# Side-chain swaps in a nanobody against BolA-like protein 3

The starting design is a 126-residue nanobody that lays its CDR3 along a strand of BolA-like protein 3 and the adjoining loop, while CDR1 and CDR2 rest against a helix.

Target sequence: MFASQTEGELKVTQVLKEKFPRATAIKVTDISGGCGAMYEIKIESEEFKEKRTVQQHQMVNQALKEEIKGMHGLRIFTSVPKH

Starting design: DVQLVESGGGLVQAGGSLRVSCAASGRTSPLENMGWFRQAPGKEREFVAAIIFVLGKTYYADSVKGRFTISRDSAKNTVYLQMNSLKPEDTAVYYCAAGNMILYRDPYRPEHYAYWGQGTQVTVSS

Modelled complex:
């Protein structure tokens, strides 16, 4: 109905939802034209509180350790919800 | 934007050592990788080394493995390339490259790096 996500985008999104159950926003975009080689991830979660950006990106990288085997690259943007 | 400034190039005798550095400045988000490429006259630009910050992982071209070491000082947004046991064939302009994508494969491909320095000349004599 709206612009559909690729199977890879949906899979990565589902894994992130499972690994970051308190995430308030998750956006996964295949930036390789749908080939599944390159992804951009925007994720907002309380689990990132009081962590440096490098640590937050490491958490995302670890959460996707199986999915990364099929990727060539990943761009990550993390944020902490304001309250 | 990110600006990359190389320094430390020069003339050195074969068997000697040299360290080149690359300082990153600008208002961009944290860089995920930095690396070095080189280009000798009449040759294509070739990959030398890269460090992927999130992975804590370094990569080297076969031709420099065991002789060159890439390292970083995150406090200064600076990477270094320590070049030991230099050979005349290491003579080239050395370019710093950087980007904000974690590279799991193909760190050797220049199109994966968004930012580039102007280069620093390394000349290895005799």
């Amino acid at each position: 109905m709206f612009a559909s996500q690729t199977e890879g985008e949906l899979k990565v999104t589902q894994v992130l939802k499972e690994k970051f159950p308190r995430a308030t926003a998750i956006k996964v975009t295949d930036i390789s034209g749908g080939c599944g080689a390159m992804y951009e991830i925007k994720i907002e979660s309380e689990e990132f509180k009081e962590k440096r950006t490098v640590q937050q990106h490491q958490m995302v990288n670890q959460a996707l350790k199986e999915e990364i085997k099929g990727m060539h690259g990943l761009r990550i943007f993390t944020s902490v919800p304001k309250h | 934007d990110v600006q990359l400034v190389e320094s430390g190039g020069g003339l050195v005798q074969a068997g000697g050592s040299l360290r080149v550095s690359c300082a990153a400045s600008g208002r961009t988000s944290p860089l995920e990788n930095m690396g070095w490429f080189r280009q000798a006259p009449g040759k294509e630009r070739e990959f030398v080394a890269a460090i992927i910050f999130v992975l804590g992982k370094t990569y080297y071209a076969d031709s420099v493995k065991g002789r060159f070491t890439i390292s970083r000082d995150s406090a200064k947004n600076t990477v270094y390339l320590q070049m030991n046991s230099l050979k005349p064939e290491d003579t080239a302009v050395y370019y710093c490259a950087a980007g904000n994508m974690i590279l799991y494969r193909d760190p050797y491909r220049p199109e994966h790096y968004a930012y580039w320095g102007q280069g620093t000349q390394v000349t290895v004599s005799s």

All structures and binding changes here are computed predictions, unconfirmed by measurement. Numbering is sequential along each chain, with no antibody scheme, and residues belong to the binder unless marked as the target's. Each round alters the parent sequence, meaning the best design so far.

## Round 1: V54N and Y104R

V54 rests against target Q58 and N61. Y104 hydrogen-bonds to target N61, nestles against target I68 and M71 through L74, and pairs backbones with target H72. With V54N and Y104R introduced, is binding predicted to drop?

Yes, sharply, and no reliable pose emerges. Arginine probably suits the largely nonpolar tyrosine site poorly, though V54N may share the blame.

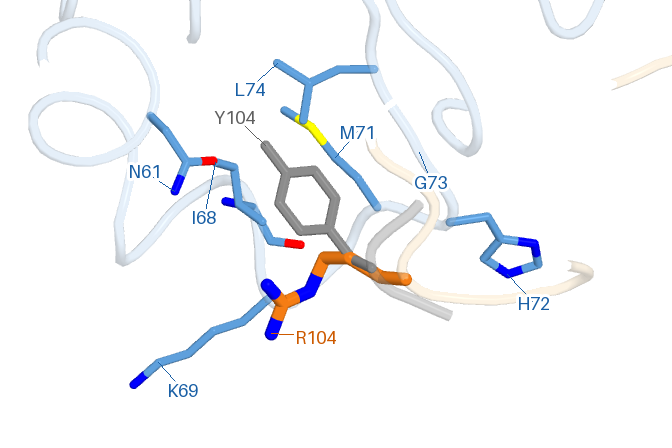
Y104R beside target N61, I68 and M71 through L74, with the old side chain gray, the new one orange and target residues blue. Dashes in these pictures mark polar contacts in a single prediction; only those that persist from model to model count as bonds in the text.

## Round 2: N100R and L103A

N100 lies against target R75, while L103 grazes target H72. Do N100R and L103A strengthen predicted binding?

No, it gets much weaker. Both positions keep their neighbors, but R105 trades its backbone pairing with target H72 for a bond to the backbone of target M71. Repulsion between R100 and target R75 is a plausible cause.

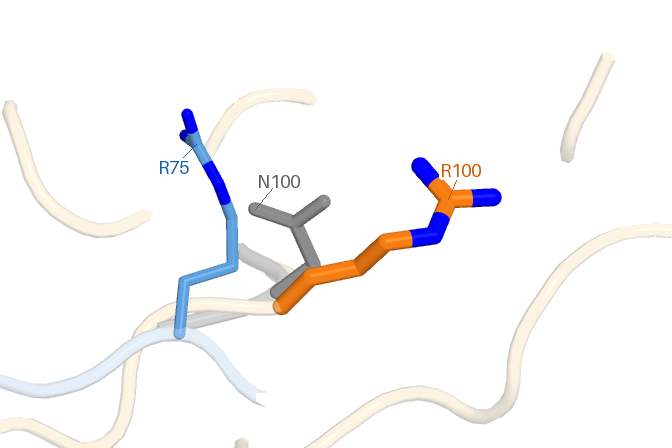
N100R beside target R75.

## Round 3: P30V and I102W

P30 touches target T53. I102 pairs backbones with target L74 and leans on target I76. How do P30V and I102W rate for binding?

Very harmful, by prediction, leaving no dependable pose. Tryptophan may be too bulky for the paired strands, and losing proline may loosen CDR1.

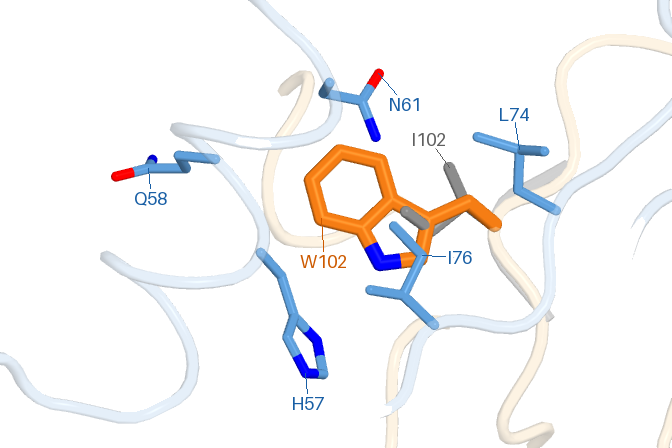
I102W among target H57, Q58, N61, L74 and I76.

## Round 4: E32D and L55F

E32 hydrogen-bonds to target H57, and L55 brushes target N61. Would I regret ordering E32D and L55F?

Probably, since predicted binding worsens. Both contacts persist and N100 gains a hydrogen bond to target R75, so the contacts do not explain the decline.

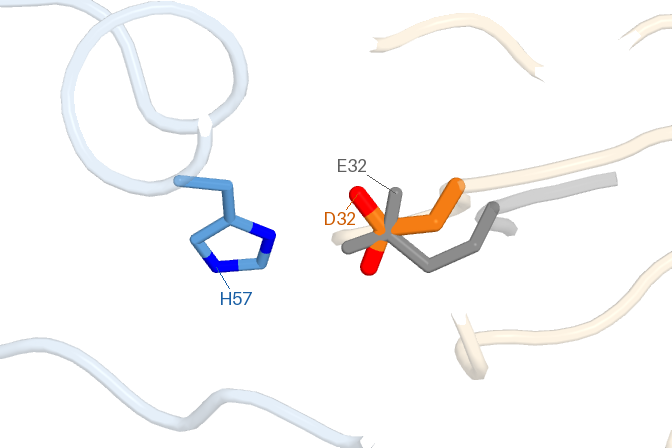
E32D beside target H57.

## Round 5: Y104W and D106S

Y104 spans target N61 and the loop around target H72, a residue to which D106 hydrogen-bonds. Do Y104W and D106S leave binding unchanged?

No, predicted binding falls steeply, and the binder's placement becomes uncertain. The larger ring may not fit, and the bond from D106 may also be missed.

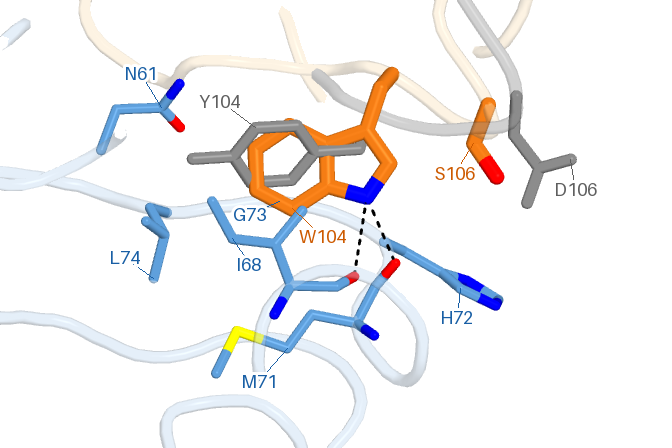
Y104W and D106S near target N61, I68 and H72.

## Round 6: Y104R and D106F

The same tyrosine and aspartate, both bonded to target H72, are swapped again. May I ask whether Y104R and D106F are bad news for binding?

Yes, the predicted loss is large, with no trustworthy pose. Y104R is shared with round 1, which casts suspicion on it without isolating it.

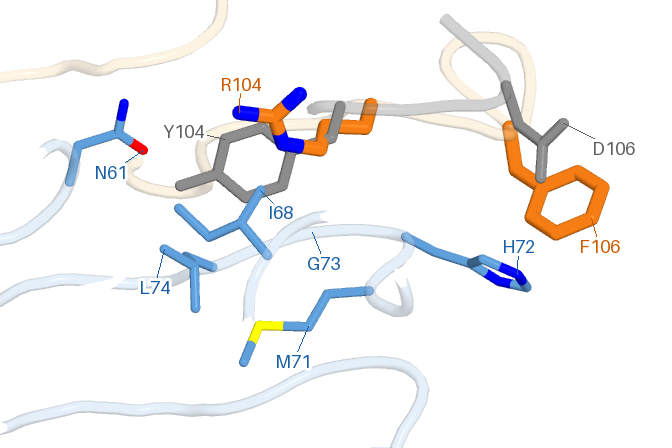
Y104R and D106F near target N61, I68 and H72.

## Round 7: N100D and Y104S

N100 meets target R75, and the Y104 ring lies against target I68 and M71. Assuming N100D and Y104S are made, is binding predicted to drop?

Yes, by a wide margin, and no clear pose is found. Serine keeps a hydroxyl but is probably too short to fill the site or reach target N61.

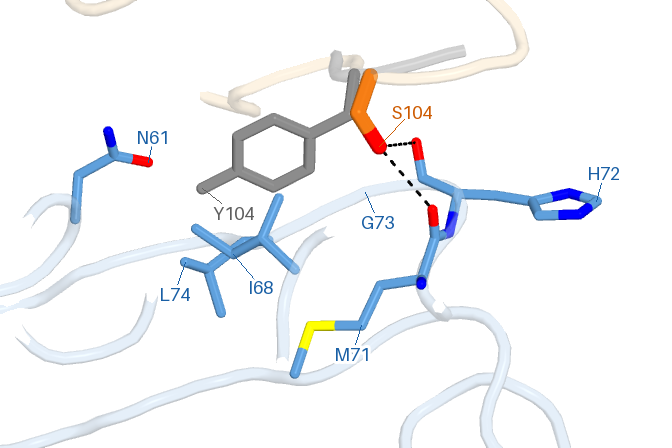
Y104S with target N61, I68 and M71 through L74.

## Round 8: G56E and H112Y

G56 has no stable contact with the target, while H112 sits against target M38. Do G56E and H112Y strengthen binding?

Yes, predicted binding improves, and both swaps enter the parent sequence, until now the starting design. E56 skims target Q58, and Y112 stays on target M38. A larger aromatic face may suit methionine better, although either swap could contribute.

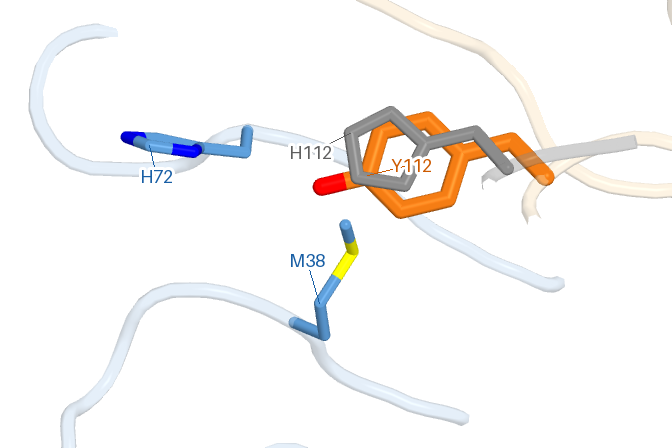
H112Y beside target M38 and H72.

## Round 9: P30L and Y104V

P30 rests on target T53, and Y104 reaches target N61. How should P30L and Y104V be rated?

They are predicted to be severely harmful, and the pose is unresolved. Valine is nonpolar but lacks tyrosine's reach and hydroxyl, a likely problem that losing proline may compound.

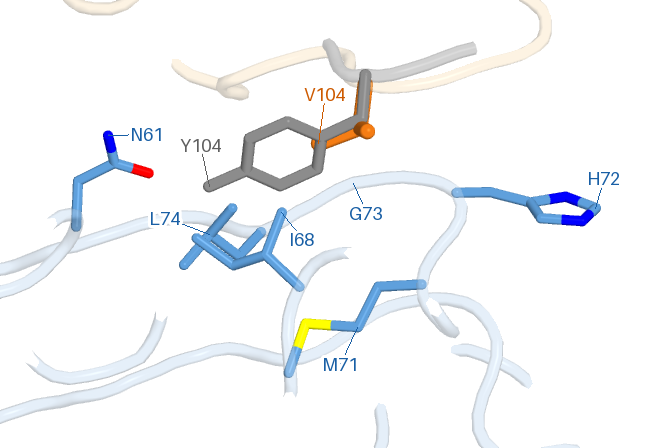
Y104V with target N61, I68 and M71 through L74.

## Round 10: E32D and I102V

E32 bonds to target H57, while I102 meets target L74 and I76. Are E32D and I102V an order I would regret?

No, predicted binding improves, and both join the parent sequence. D32 keeps the bond to target H57 and V102 the backbone pairing with target L74. Packing on target I76 is lost, as is that of M101 on target G73 and L74, so the contacts leave the gain unexplained. E32D also appears in the less favorable round 4, so its partner or background seems to matter.

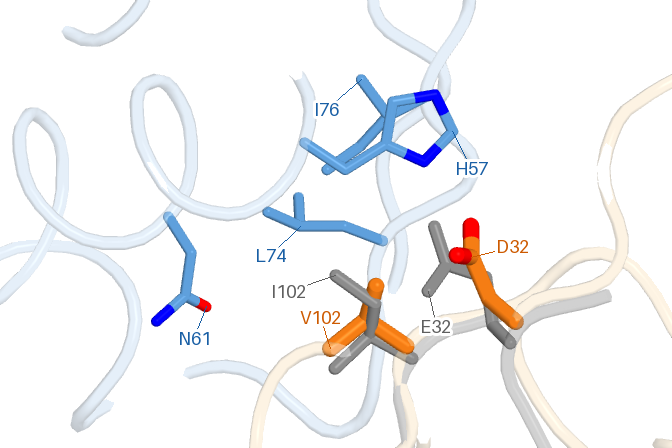
I102V and E32D with target H57, N61, L74 and I76.

## Round 11: F53L and V102S

F53 lightly touches target V54 and Q58, and V102 pairs with target L74. Is binding unchanged by F53L and V102S?

No, it is predicted to go down, although L53 settles against target V54 and S102 keeps the backbone bond. Position 102 may prefer a compact, nonpolar residue that favors strands, but F53L could also be responsible.

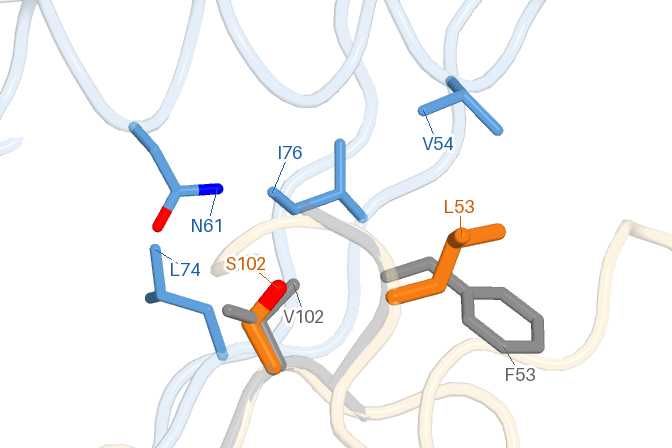
V102S and F53L with target V54, N61, L74 and I76.

## Round 12: N100R and Y104N

N100 adjoins target R75, and Y104 sits between target N61 and M71. Might N100R and Y104N be bad news for binding?

Yes, predicted binding is far weaker, with no convincing pose. Asparagine can hydrogen-bond but probably cannot replace the ring's packing, while arginine may again repel target R75.

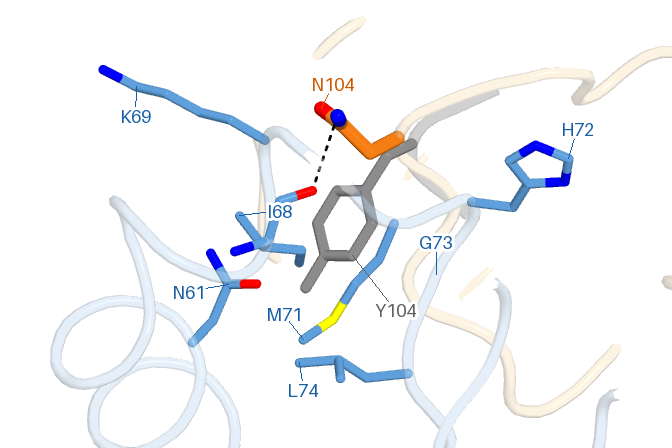
Y104N with target N61, I68, K69 and M71 through L74.

## Round 13: M101A and Y104M

M101 presses against target M38, and Y104 bonds to target N61. Suppose M101A and Y104M are introduced: is binding predicted to drop?

Yes, greatly. M104 retains the backbone pairing and much of the packing but loses target N61 and L74. A101 leaves target M38 and only grazes target L74 and R75, while N100 loses its packing against target R75. These losses probably add up.

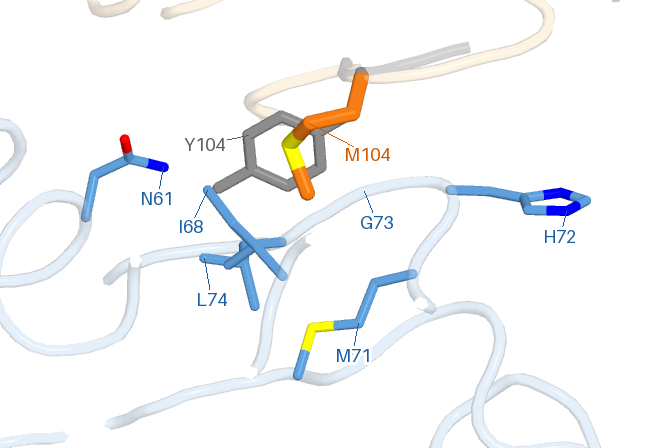
Y104M with target N61, I68 and M71 through L74.

## Round 14: L103P and Y104H

L103 skims target H72 and G73, beside the site where Y104 bonds to target N61. Do L103P and Y104H strengthen predicted binding?

No, it weakens, though less than with the other Y104 swaps. H104 keeps the bonds to target N61 and H72 but packs only against target I68 and G73. M101 gains contact with target R75, and R105 bonds to the backbone of target M71. A smaller polar ring seems a partial substitute, though proline's effect cannot be separated.

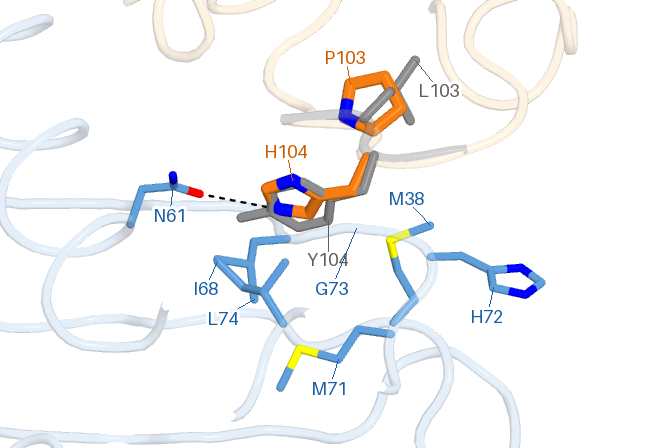
Y104H and L103P near target M38, N61, I68 and H72.

## Round 15: S29D and E56G

S29 brushes target F77, and E56 brushes target Q58. How do S29D and E56G rate?

Roughly neutral for predicted binding, so the parent sequence stays. D29 grazes target T53, and G56 makes no lasting contact. This hints that H112Y matters more in round 8, unless S29D masks a loss here.

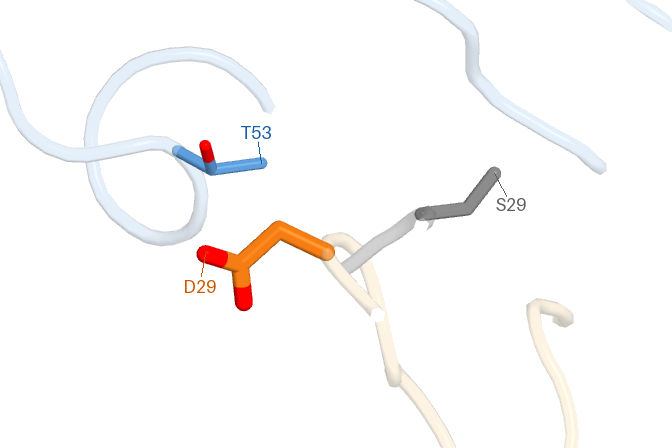
S29D near target T53, with the old binder laid onto the new pose.

## Round 16: L55V and R105H

L55 just reaches target N61. R105 bonds to the backbone of target K69, and both pairs backbones with and leans on target H72. Would I regret ordering L55V and R105H?

Probably, as binding is expected to worsen. V55 still grazes target N61, on which Y104 gains packing. H105 touches target H72 but loses the hydrogen bonds, suggesting that arginine's reach helps secure this loop.

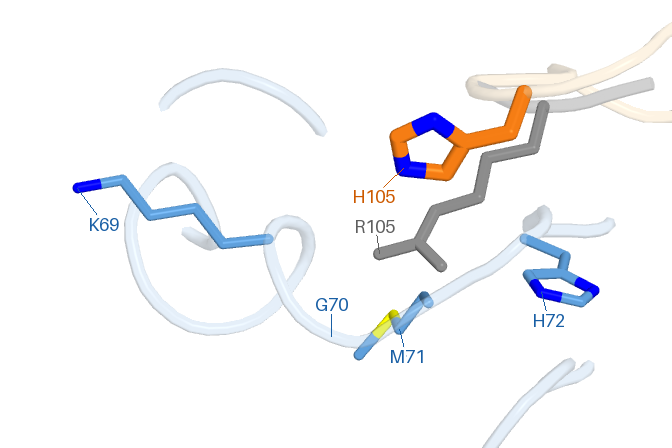
R105H beside target K69, G70, M71 and H72.

## Round 17: F53W and N100D

F53 skims target V54 and Q58, and N100 lies against target R75. Do F53W and N100D leave predicted binding unchanged?

Yes, approximately, and neither is kept. W53 rests on target V54, D100 stays against target R75, and M101 gains packing on target G73 through R75. Meanwhile P30 loses a contact with target H57, so gains and losses may cancel.

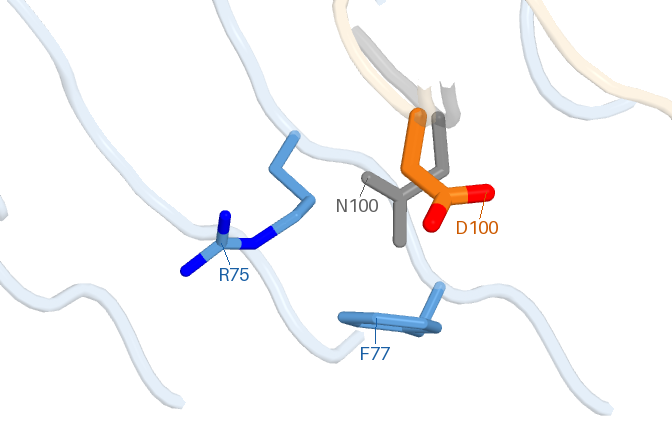
N100D beside target R75 and F77.

## The resulting design

The best design carries E32D, G56E, I102V and H112Y, from rounds 8 and 10. It has a confidently modelled interface and is predicted to bind far better than the start.

Final sequence: DVQLVESGGGLVQAGGSLRVSCAASGRTSPLDNMGWFRQAPGKEREFVAAIIFVLEKTYYADSVKGRFTISRDSAKNTVYLQMNSLKPEDTAVYYCAAGNMVLYRDPYRPEYYAYWGQGTQVTVSS

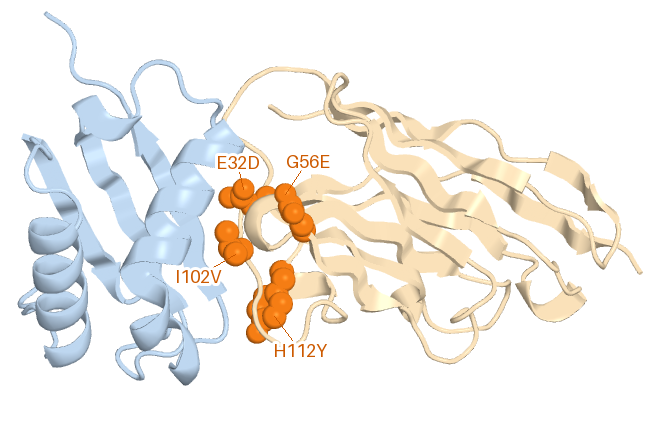
The final complex, with the target pale blue, the binder pale orange and side chains that differ from the start as orange spheres.

## What this target wants

Because the swaps come in pairs, preferences at single positions are inferences. The predictions favor a CDR3 whose backbone pairs with target H72 and L74, centered on Y104, which combines broad ring packing with a hydrogen bond to target N61. Around it, they favor methionine at 101 and tyrosine at 112 against target M38, a compact nonpolar residue at 102, and arginine at 105 reaching the backbone of target K69. On the helix, the favored design keeps P30 and V54 for packing and an acidic residue at 32 for target H57.

The predictions argue against replacing Y104, shortening M101 or R105, putting tryptophan or serine at 102, and placing a positive charge at 100 beside target R75.